The target, a recombinase family protein from Streptomyces: MTEQVHGYMRAYPGTPDDEIEADQERMRAWAVGRGWELVEVHEETAEGSLAALDELVEALGRTGARSVLVPSFQHLGTNLVLQAHLVDHLLWTRGAEVHSVGAPR

The starting design, a 91-residue minibinder: MDKDVKELLNLYIIELKFMKENGEEVIDGYVVRGMFKPFLSDDEEAKEFYNNQFNFSEDEKKEIKKLVKKYKGKRIPIDELIEKIEKIISQ

Folding the sequences together gives this model.
């Protein structure tokens, strides 16, 4: 039985495509290394929007996944209050832990 | 509106949607006040903390204060609150 996980990242206009692709591959490789299946990566594409977080929360409810991968904790936002709030929301609503697959910057 | 303030308000909408998913149709006005504490904090320590993290406009604070005061002691349909937050986000 393969554990399913979701990815979450911010891919705003102006981010180089190779940087986005590297972040996606890093999350996929991290999941493969643990025998987990990365079923979907949810991408924020507009500053100020949390549309992809909304999608992630709904998807976690459907899959029952207990883990969310991010390229770094900066992808939850650089504002520490928001970052903590997002982590708490995922934990308390879906039982999902956030894992950073890269450097914490 | 600053991007971090916009994210905070969108996060409140996501939280309200979760309440609806769990079968809630209304929210207590005191819970609404608690939700908007970052916009409402008047004590020196809390005000300094939130102003270091968020760039709230005075118009945003004033509008939120009106909303919270209107709902004091009342129970509000969650969908109505979501619509009001969406309106604040869009101007």
């Amino acid at each position: 039985m393969t554990e399913q996980v979701h990815g979450y990242m911010r891919a705003y206009p102006g981010t180089p495509d190779d940087e986005i692709e590297a972040d996606q591959e890093r999350m996929r490789a991290w999941a493969v290394g643990r025998g987990w299946e990365l079923v979907e990566v949810h991408e924020e594409t507009a500053e100020g929007s949390l549309a992809a977080l909304d999608e992630l929360v709904e998807a976690l409810g459907r899959t029952g996944a207990r883990s969310v991968l991010v390229p770094s904790f900066q992808h939850l936002g650089t504002n520490l209050v928001l970052q903590a709030h997002l982590v708490d929301h995922l934990l308390w609503t879906r039982g999902a832990e956030v894992h950073s697959v890269g450097a914490p910057r | 509106m600053d991007k971090d303030v916009k994210e905070l308000l969108n996060l409140y909408i996501i939280e309200l949607k979760f309440m609806k998913e769990n079968g809630e149709e209304v929210i207590d006005g005191y819970v609404v006040r608690g939700m908007f504490k970052p916009f409402l904090s008047d004590d020196e320590e809390a005000k300094e903390f939130y102003n270091n993290q968020f760039n709230f406009s005075e118009d945003e604070k004033k509008e939120i204060k009106k909303l919270v005061k209107k709902y004091k002691g009342k129970r509000i349909p969650i969908d109505e609150l979501i619509e009001k937050i969406e309106k604040i986000i869009s101007q």

The site is largely helical. The target's nonpolar Leu50, Leu53, Val81, Leu82 and Leu86 lie among polar residues such as Arg10, Asp54 and Asn79. Binder helix 1 covers most of this surface, while helix 3 sits by target Val81.

All structures and binding changes here are computed predictions, with nothing measured at the bench. Each trial makes substitutions in the parent sequence, the best binder so far. Residues belong to the binder unless marked as the target's.

## Trial 1

What do p.Phe49Tyr and p.Ile82Met do to the starting design?

Result: Predicted binding is essentially unchanged, and neither is kept. The helix 3 ring still rests on target Val81, apparently with room for a hydroxyl. Position 82, in helix 5, makes no lasting contact either way.

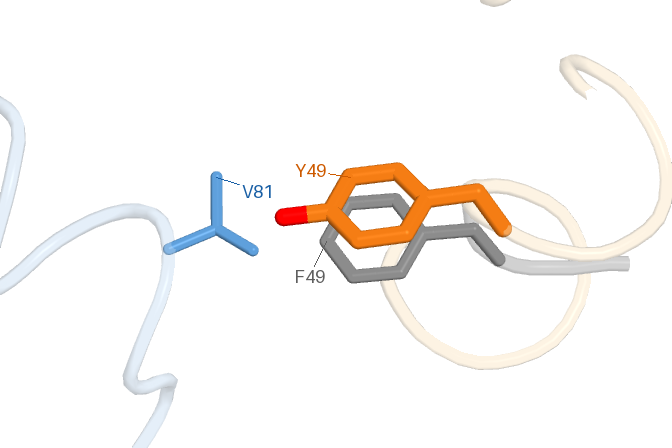
Here p.Phe49Tyr is shown by target Val81, with the old side chain gray, the new orange and the target blue. Here and below, any dashes link polar atoms that lie close in one sampled model; the discussion ignores those that don't recur across predictions.

## Trial 2

How does helix 1 respond to p.Lys3Ala and p.Ile14Leu?

Result: The modelled interaction gets much stronger, and both enter the parent sequence. Ala3 still touches target Glu47. Leu14 keeps target Leu50, Leu53 and Asp54, while target His89 now meets Leu11 instead. Lys17 loses its salt bridge to target Asp54, so the contacts hardly explain the gain. Alanine and leucine both favor helices, which may help.

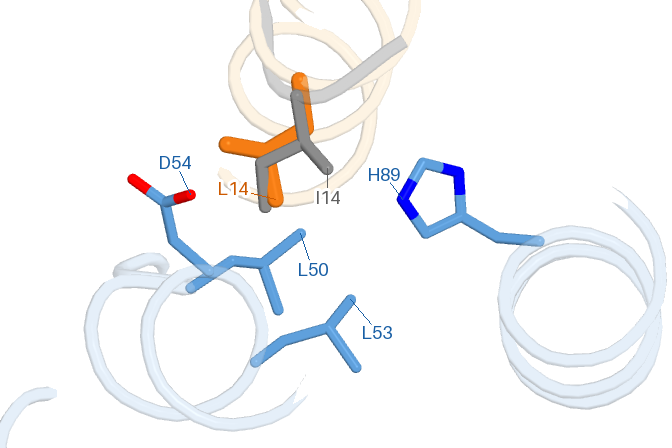
The p.Ile14Leu substitution is shown with target Leu50, Leu53, Asp54 and His89.

## Trial 3

What follows from the larger side chains of p.Leu11Phe and p.Phe54Tyr?

Result: Predicted affinity decreases sharply. In the parent sequence, Leu11 lies against target Leu50, His85 and His89, and Phe54 against target Asn79, Val81 and Leu82. The variant cannot be placed reliably, so crowding is only a guess.

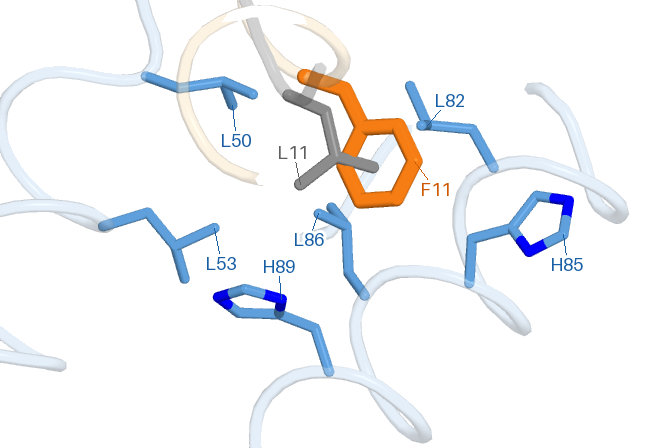
Target Leu50, His85, Leu86 and His89 surround p.Leu11Phe.

## Trial 4

And if two positions turn polar, through p.Leu14Asn and p.Phe49Ser?

Result: Computed binding goes down steeply. Asn14 only grazes the target patch around Leu50 and Leu53, and Ser49 scarcely reaches target Val81. Both probably cover these nonpolar surfaces poorly.

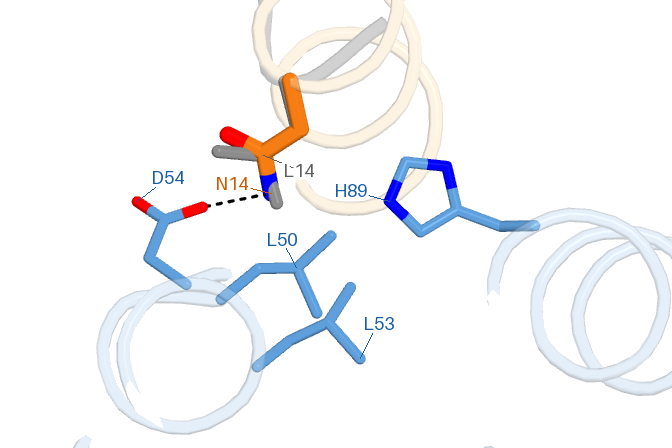
The p.Leu14Asn substitution appears beside target Leu50, Leu53, Asp54 and His89.

## Trial 5

What happens when p.Phe18Thr and p.Phe54Leu replace two rings?

Result: The pair is predicted to weaken binding greatly. Phe18 meets target Thr93 in the parent sequence, and Phe54 covers target Val81 and Leu82. No dependable arrangement emerges for the variant, perhaps because two separate nonpolar supports shrink together.

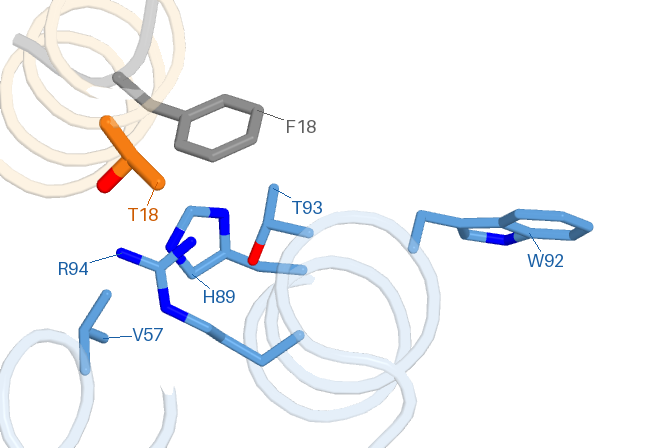
Target Val57, Trp92, Thr93 and Arg94 accompany p.Phe18Thr.

## Trial 6

How do p.Asp4Lys and p.Glu7Asp fare, early in helix 1?

Result: Predicted binding is greatly reduced. Asp4 normally hydrogen-bonds to target Asn79, and Glu7 forms a salt bridge with target Arg10. Reversing one charge and shortening the other side chain could disrupt both links, though the new contacts are uncertain.

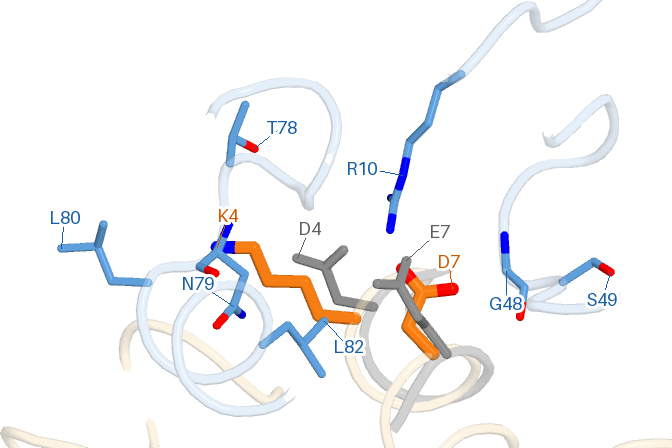
Laid onto the earlier design's pose, p.Glu7Asp and p.Asp4Lys appear with target Arg10, Asn79 and Leu82.

## Trial 7

What if p.Leu11Phe comes with p.Phe18Leu?

Result: The modelled interaction gets weaker. Phe11 keeps leucine's partners and adds target Leu86, while Leu18 still reaches target Thr93. These contacts leave the decline unexplained, and show that touching more need not mean fitting better.

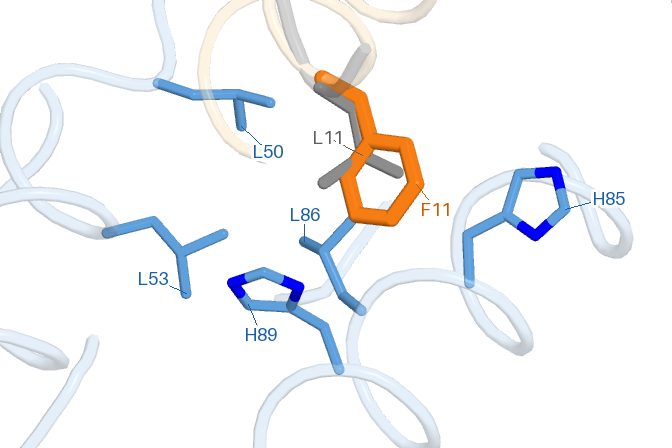
The p.Leu11Phe substitution is drawn with target Leu50, His85, Leu86 and His89.

## Trial 8

Which way do p.Glu15His and p.Glu45Asp move the prediction?

Result: Computed binding goes up, and both are carried forward. Position 15 trades a hydrogen bond to target His85 for contact with target Trp92, whose broad ring may suit histidine. Asp4 shifts its hydrogen bond from target Asn79 to target Thr78, and Leu11 gains target Leu86. Asp45, in helix 3, has no steady partner, but an indirect contribution remains possible.

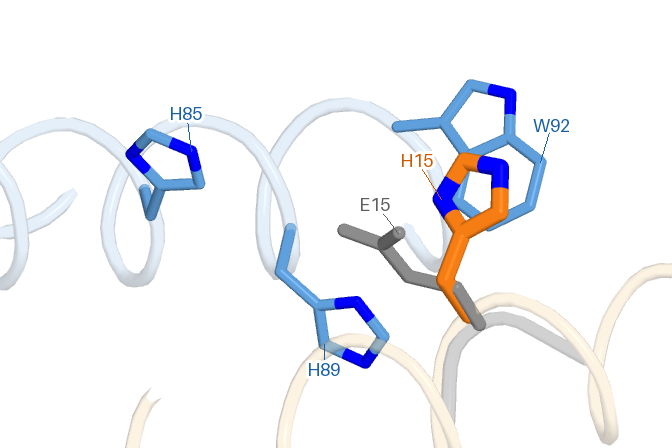
Target His85, His89 and Trp92 are shown around p.Glu15His.

## Trial 9

What comes of p.His15Val with p.Phe54Lys?

Result: Predicted affinity decreases markedly. Val15 stays against target Trp92, but Lys54 gives up the ring's contacts with target Val81 and Leu82, and neighboring Gln53 loses its backbone hydrogen bond to target Asn79. A charge seems ill suited to this nonpolar patch, although valine's low helix preference may also matter.

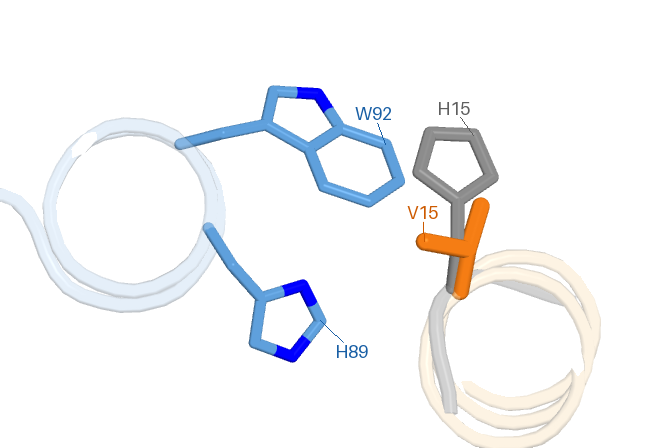
The p.His15Val substitution is shown by target His89 and Trp92.

## Trial 10

How does the interface take p.Ala3Ser and p.Glu7Met?

Result: Predicted binding is reduced. Ser3 keeps target Glu47. Met7 retains glutamate's packing and adds target Leu86, but cannot form the salt bridge to target Arg10. That charge pair may be worth more than the added nonpolar contact.

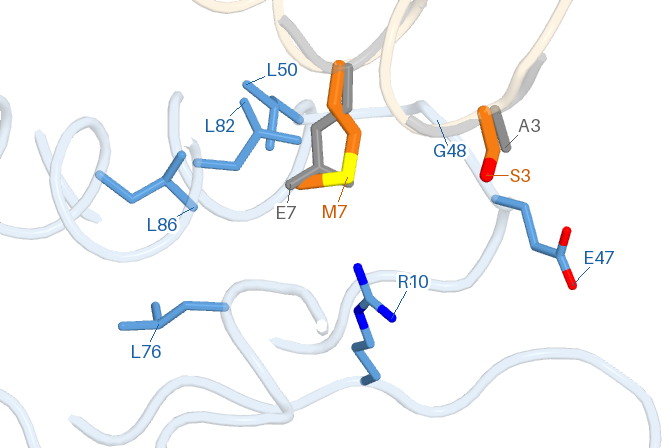
Both p.Glu7Met and p.Ala3Ser appear with target Arg10, Glu47, Leu50 and Leu86.

## Trial 11

What is the effect of p.Ala3Glu and p.Leu11His?

Result: The modelled interaction gets far weaker. With no trustworthy placement, only the old contacts offer clues. Glu3 would face the like charge of target Glu47, and His11 would bring polar atoms against target Leu50 and Leu86.

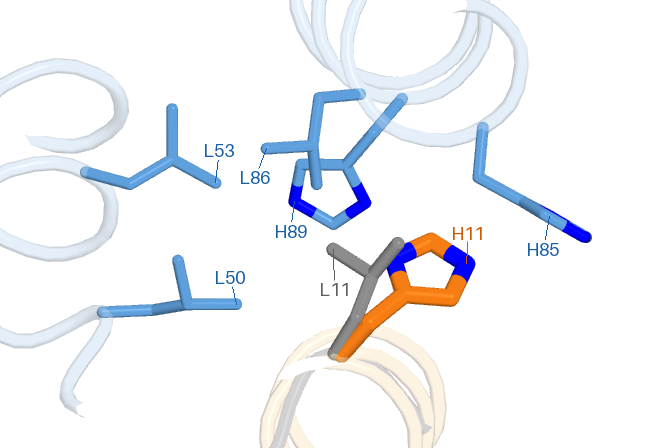
Target Leu50, His85, Leu86 and His89 frame p.Leu11His.

## Trial 12

Suppose helix 1 gains two rings, through p.Asp4His and p.Met19Phe?

Result: Computed binding goes down substantially. His4 preserves the hydrogen bond to target Thr78, but Phe19 loses methionine's contact with target Trp92. Ala3 also leaves target Glu47, and Gln53 leaves target Val81. A new hydrogen bond from His15 to target His89 apparently cannot compensate.

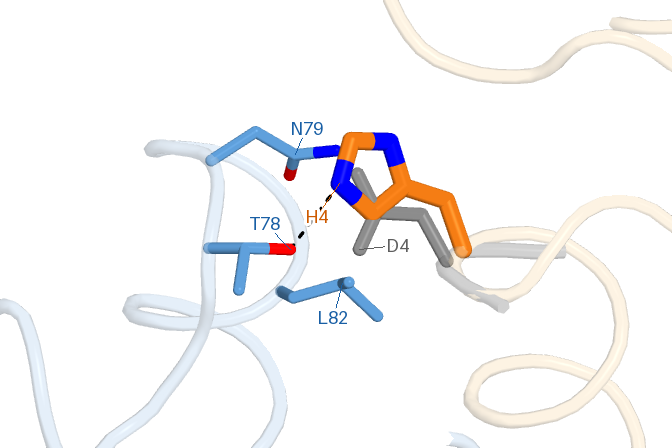
The p.Asp4His substitution is drawn with target Thr78, Asn79 and Leu82.

## Trial 13

Where do p.Asp2Asn and p.Phe54Met lead?

Result: Predicted affinity increases, and both join the parent sequence. Met54 keeps target Val81 and Leu82, perhaps fitting them more flexibly than a ring, while Phe18 gains target Val57 and Arg94. Asn2, in a loop, makes no steady contact but removes a negative charge, so either substitution could contribute.

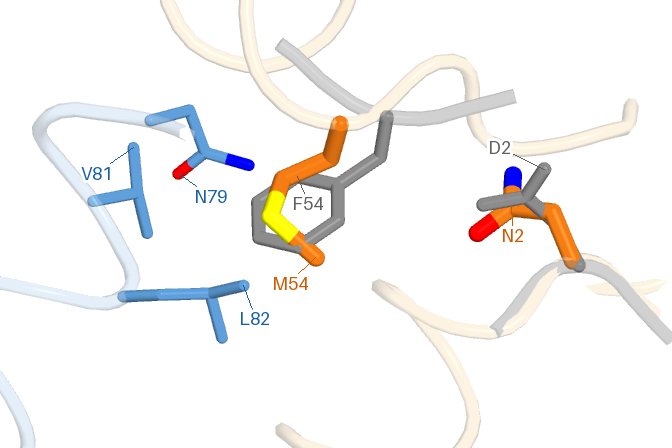
The substitutions p.Phe54Met and p.Asp2Asn are shown with target Asn79, Val81 and Leu82.

## Trial 14

What about p.Leu11Trp together with p.Phe18Ile?

Result: These are predicted to weaken binding severely. The variant's position is unresolved. Tryptophan may overfill leucine's place among target Leu50, His85, Leu86 and His89, while isoleucine may not match Phe18's reach across target Val57, Trp92, Thr93 and Arg94.

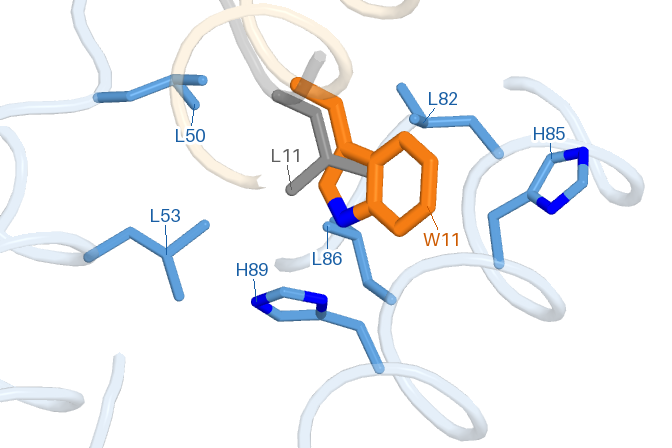
Target Leu50, His85, Leu86 and His89 are drawn around p.Leu11Trp.

## Trial 15

How do p.Leu11Glu and p.Phe49Leu compare with the parent sequence?

Result: Predicted binding is much reduced. No reliable complex emerges. Burying a charge beside target Leu50 and Leu86 would probably be costly, and Leu49 may cover target Leu80 and Val81 less well than the ring does.

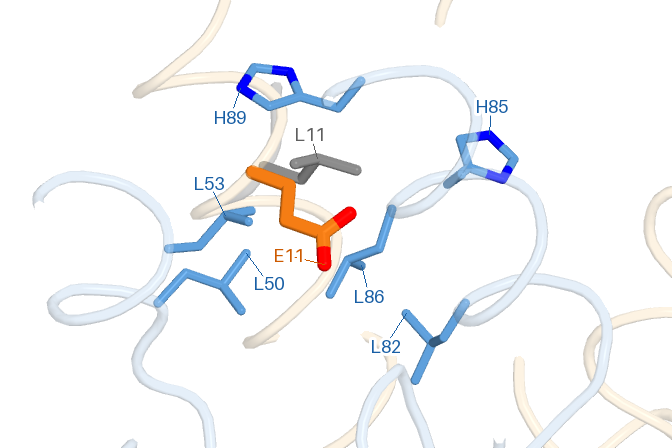
Laid onto the earlier design's pose, p.Leu11Glu appears with target Leu50, His85, Leu86 and His89.

## Trial 16

What changes with p.Ala3Arg and p.Phe18Leu?

Result: Computed binding goes down. Arg3 gains a salt bridge to target Glu47, but Leu18 keeps only target Thr93 among the ring's partners, and Met19 loses target Trp92. Lost packing plausibly outweighs the new charge pair, consistent with Leu18 in trial 7.

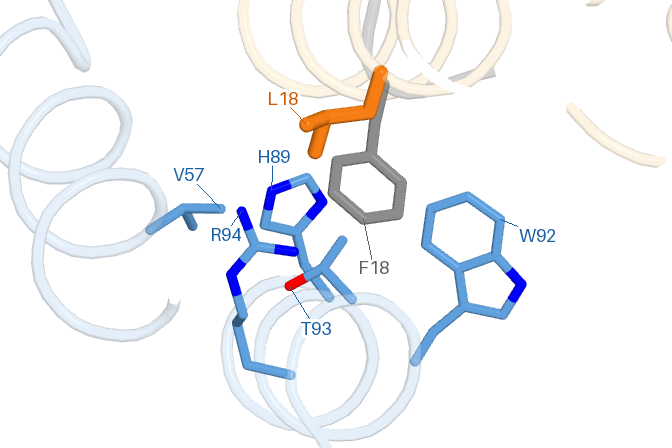
The p.Phe18Leu substitution appears with target Val57, Trp92, Thr93 and Arg94.

## Trial 17

What do p.Lys6Ser and p.Met54Ile bring?

Result: The modelled interaction gets weaker. Ser6 adds a hydrogen bond to the backbone of target Gly48, and Ile54 keeps target Val81 and Leu82, though Leu8 loses target Leu82. Branched isoleucine may disturb the packing, but the contacts give no clear cause.

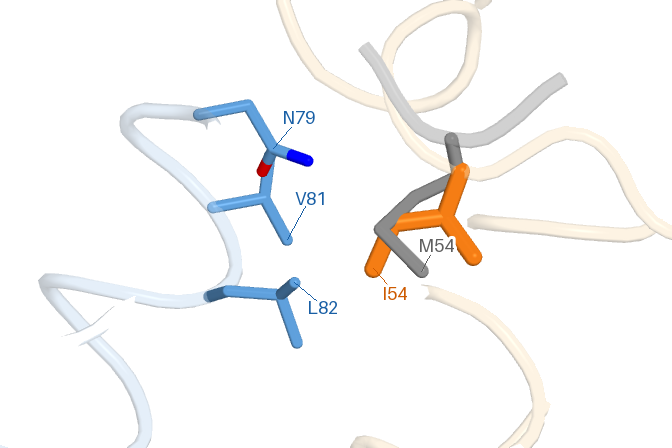
Target Asn79, Val81 and Leu82 accompany p.Met54Ile.

## The design and its target

The best design comes from trial 13 and is predicted to bind far more strongly than the start. It carries p.Asp2Asn, p.Lys3Ala, p.Ile14Leu, p.Glu15His, p.Glu45Asp and p.Phe54Met.

Its sequence: MNADVKELLNLYILHLKFMKENGEEVIDGYVVRGMFKPFLSDDEDAKEFYNNQMNFSEDEKKEIKKLVKKYKGKRIPIDELIEKIEKIISQ

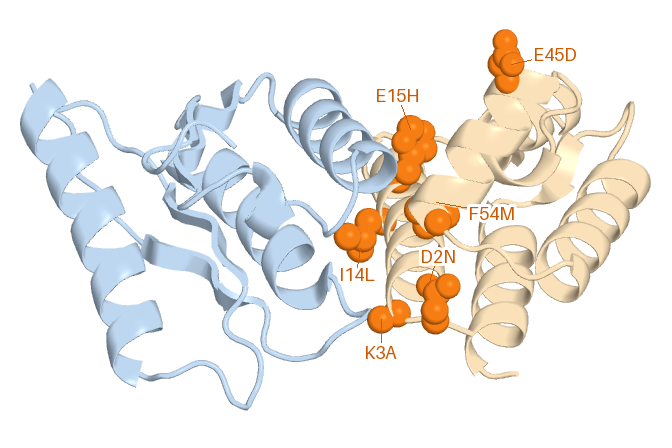
The final complex shows the target pale blue, the binder pale orange and side chains that differ from the start as orange spheres.

Because the substitutions come in pairs, individual preferences are inferences. Along helix 1, the predictions favor leucines at 11 and 14 against the surface around target Leu50, with Phe18, His15 and Met19 gathered at target Trp92. They also favor Glu7 reaching target Arg10, Asp4 bonding to the target loop at Thr78, and a small alanine at 3.

On helix 3, they favor an aromatic ring at 49 and flexible, nonpolar methionine at 54, both against target Val81. They argue against bulky or polar residues at 11, small polar ones at 14 and 49, removing the ring at 18, and placing a charge at 54.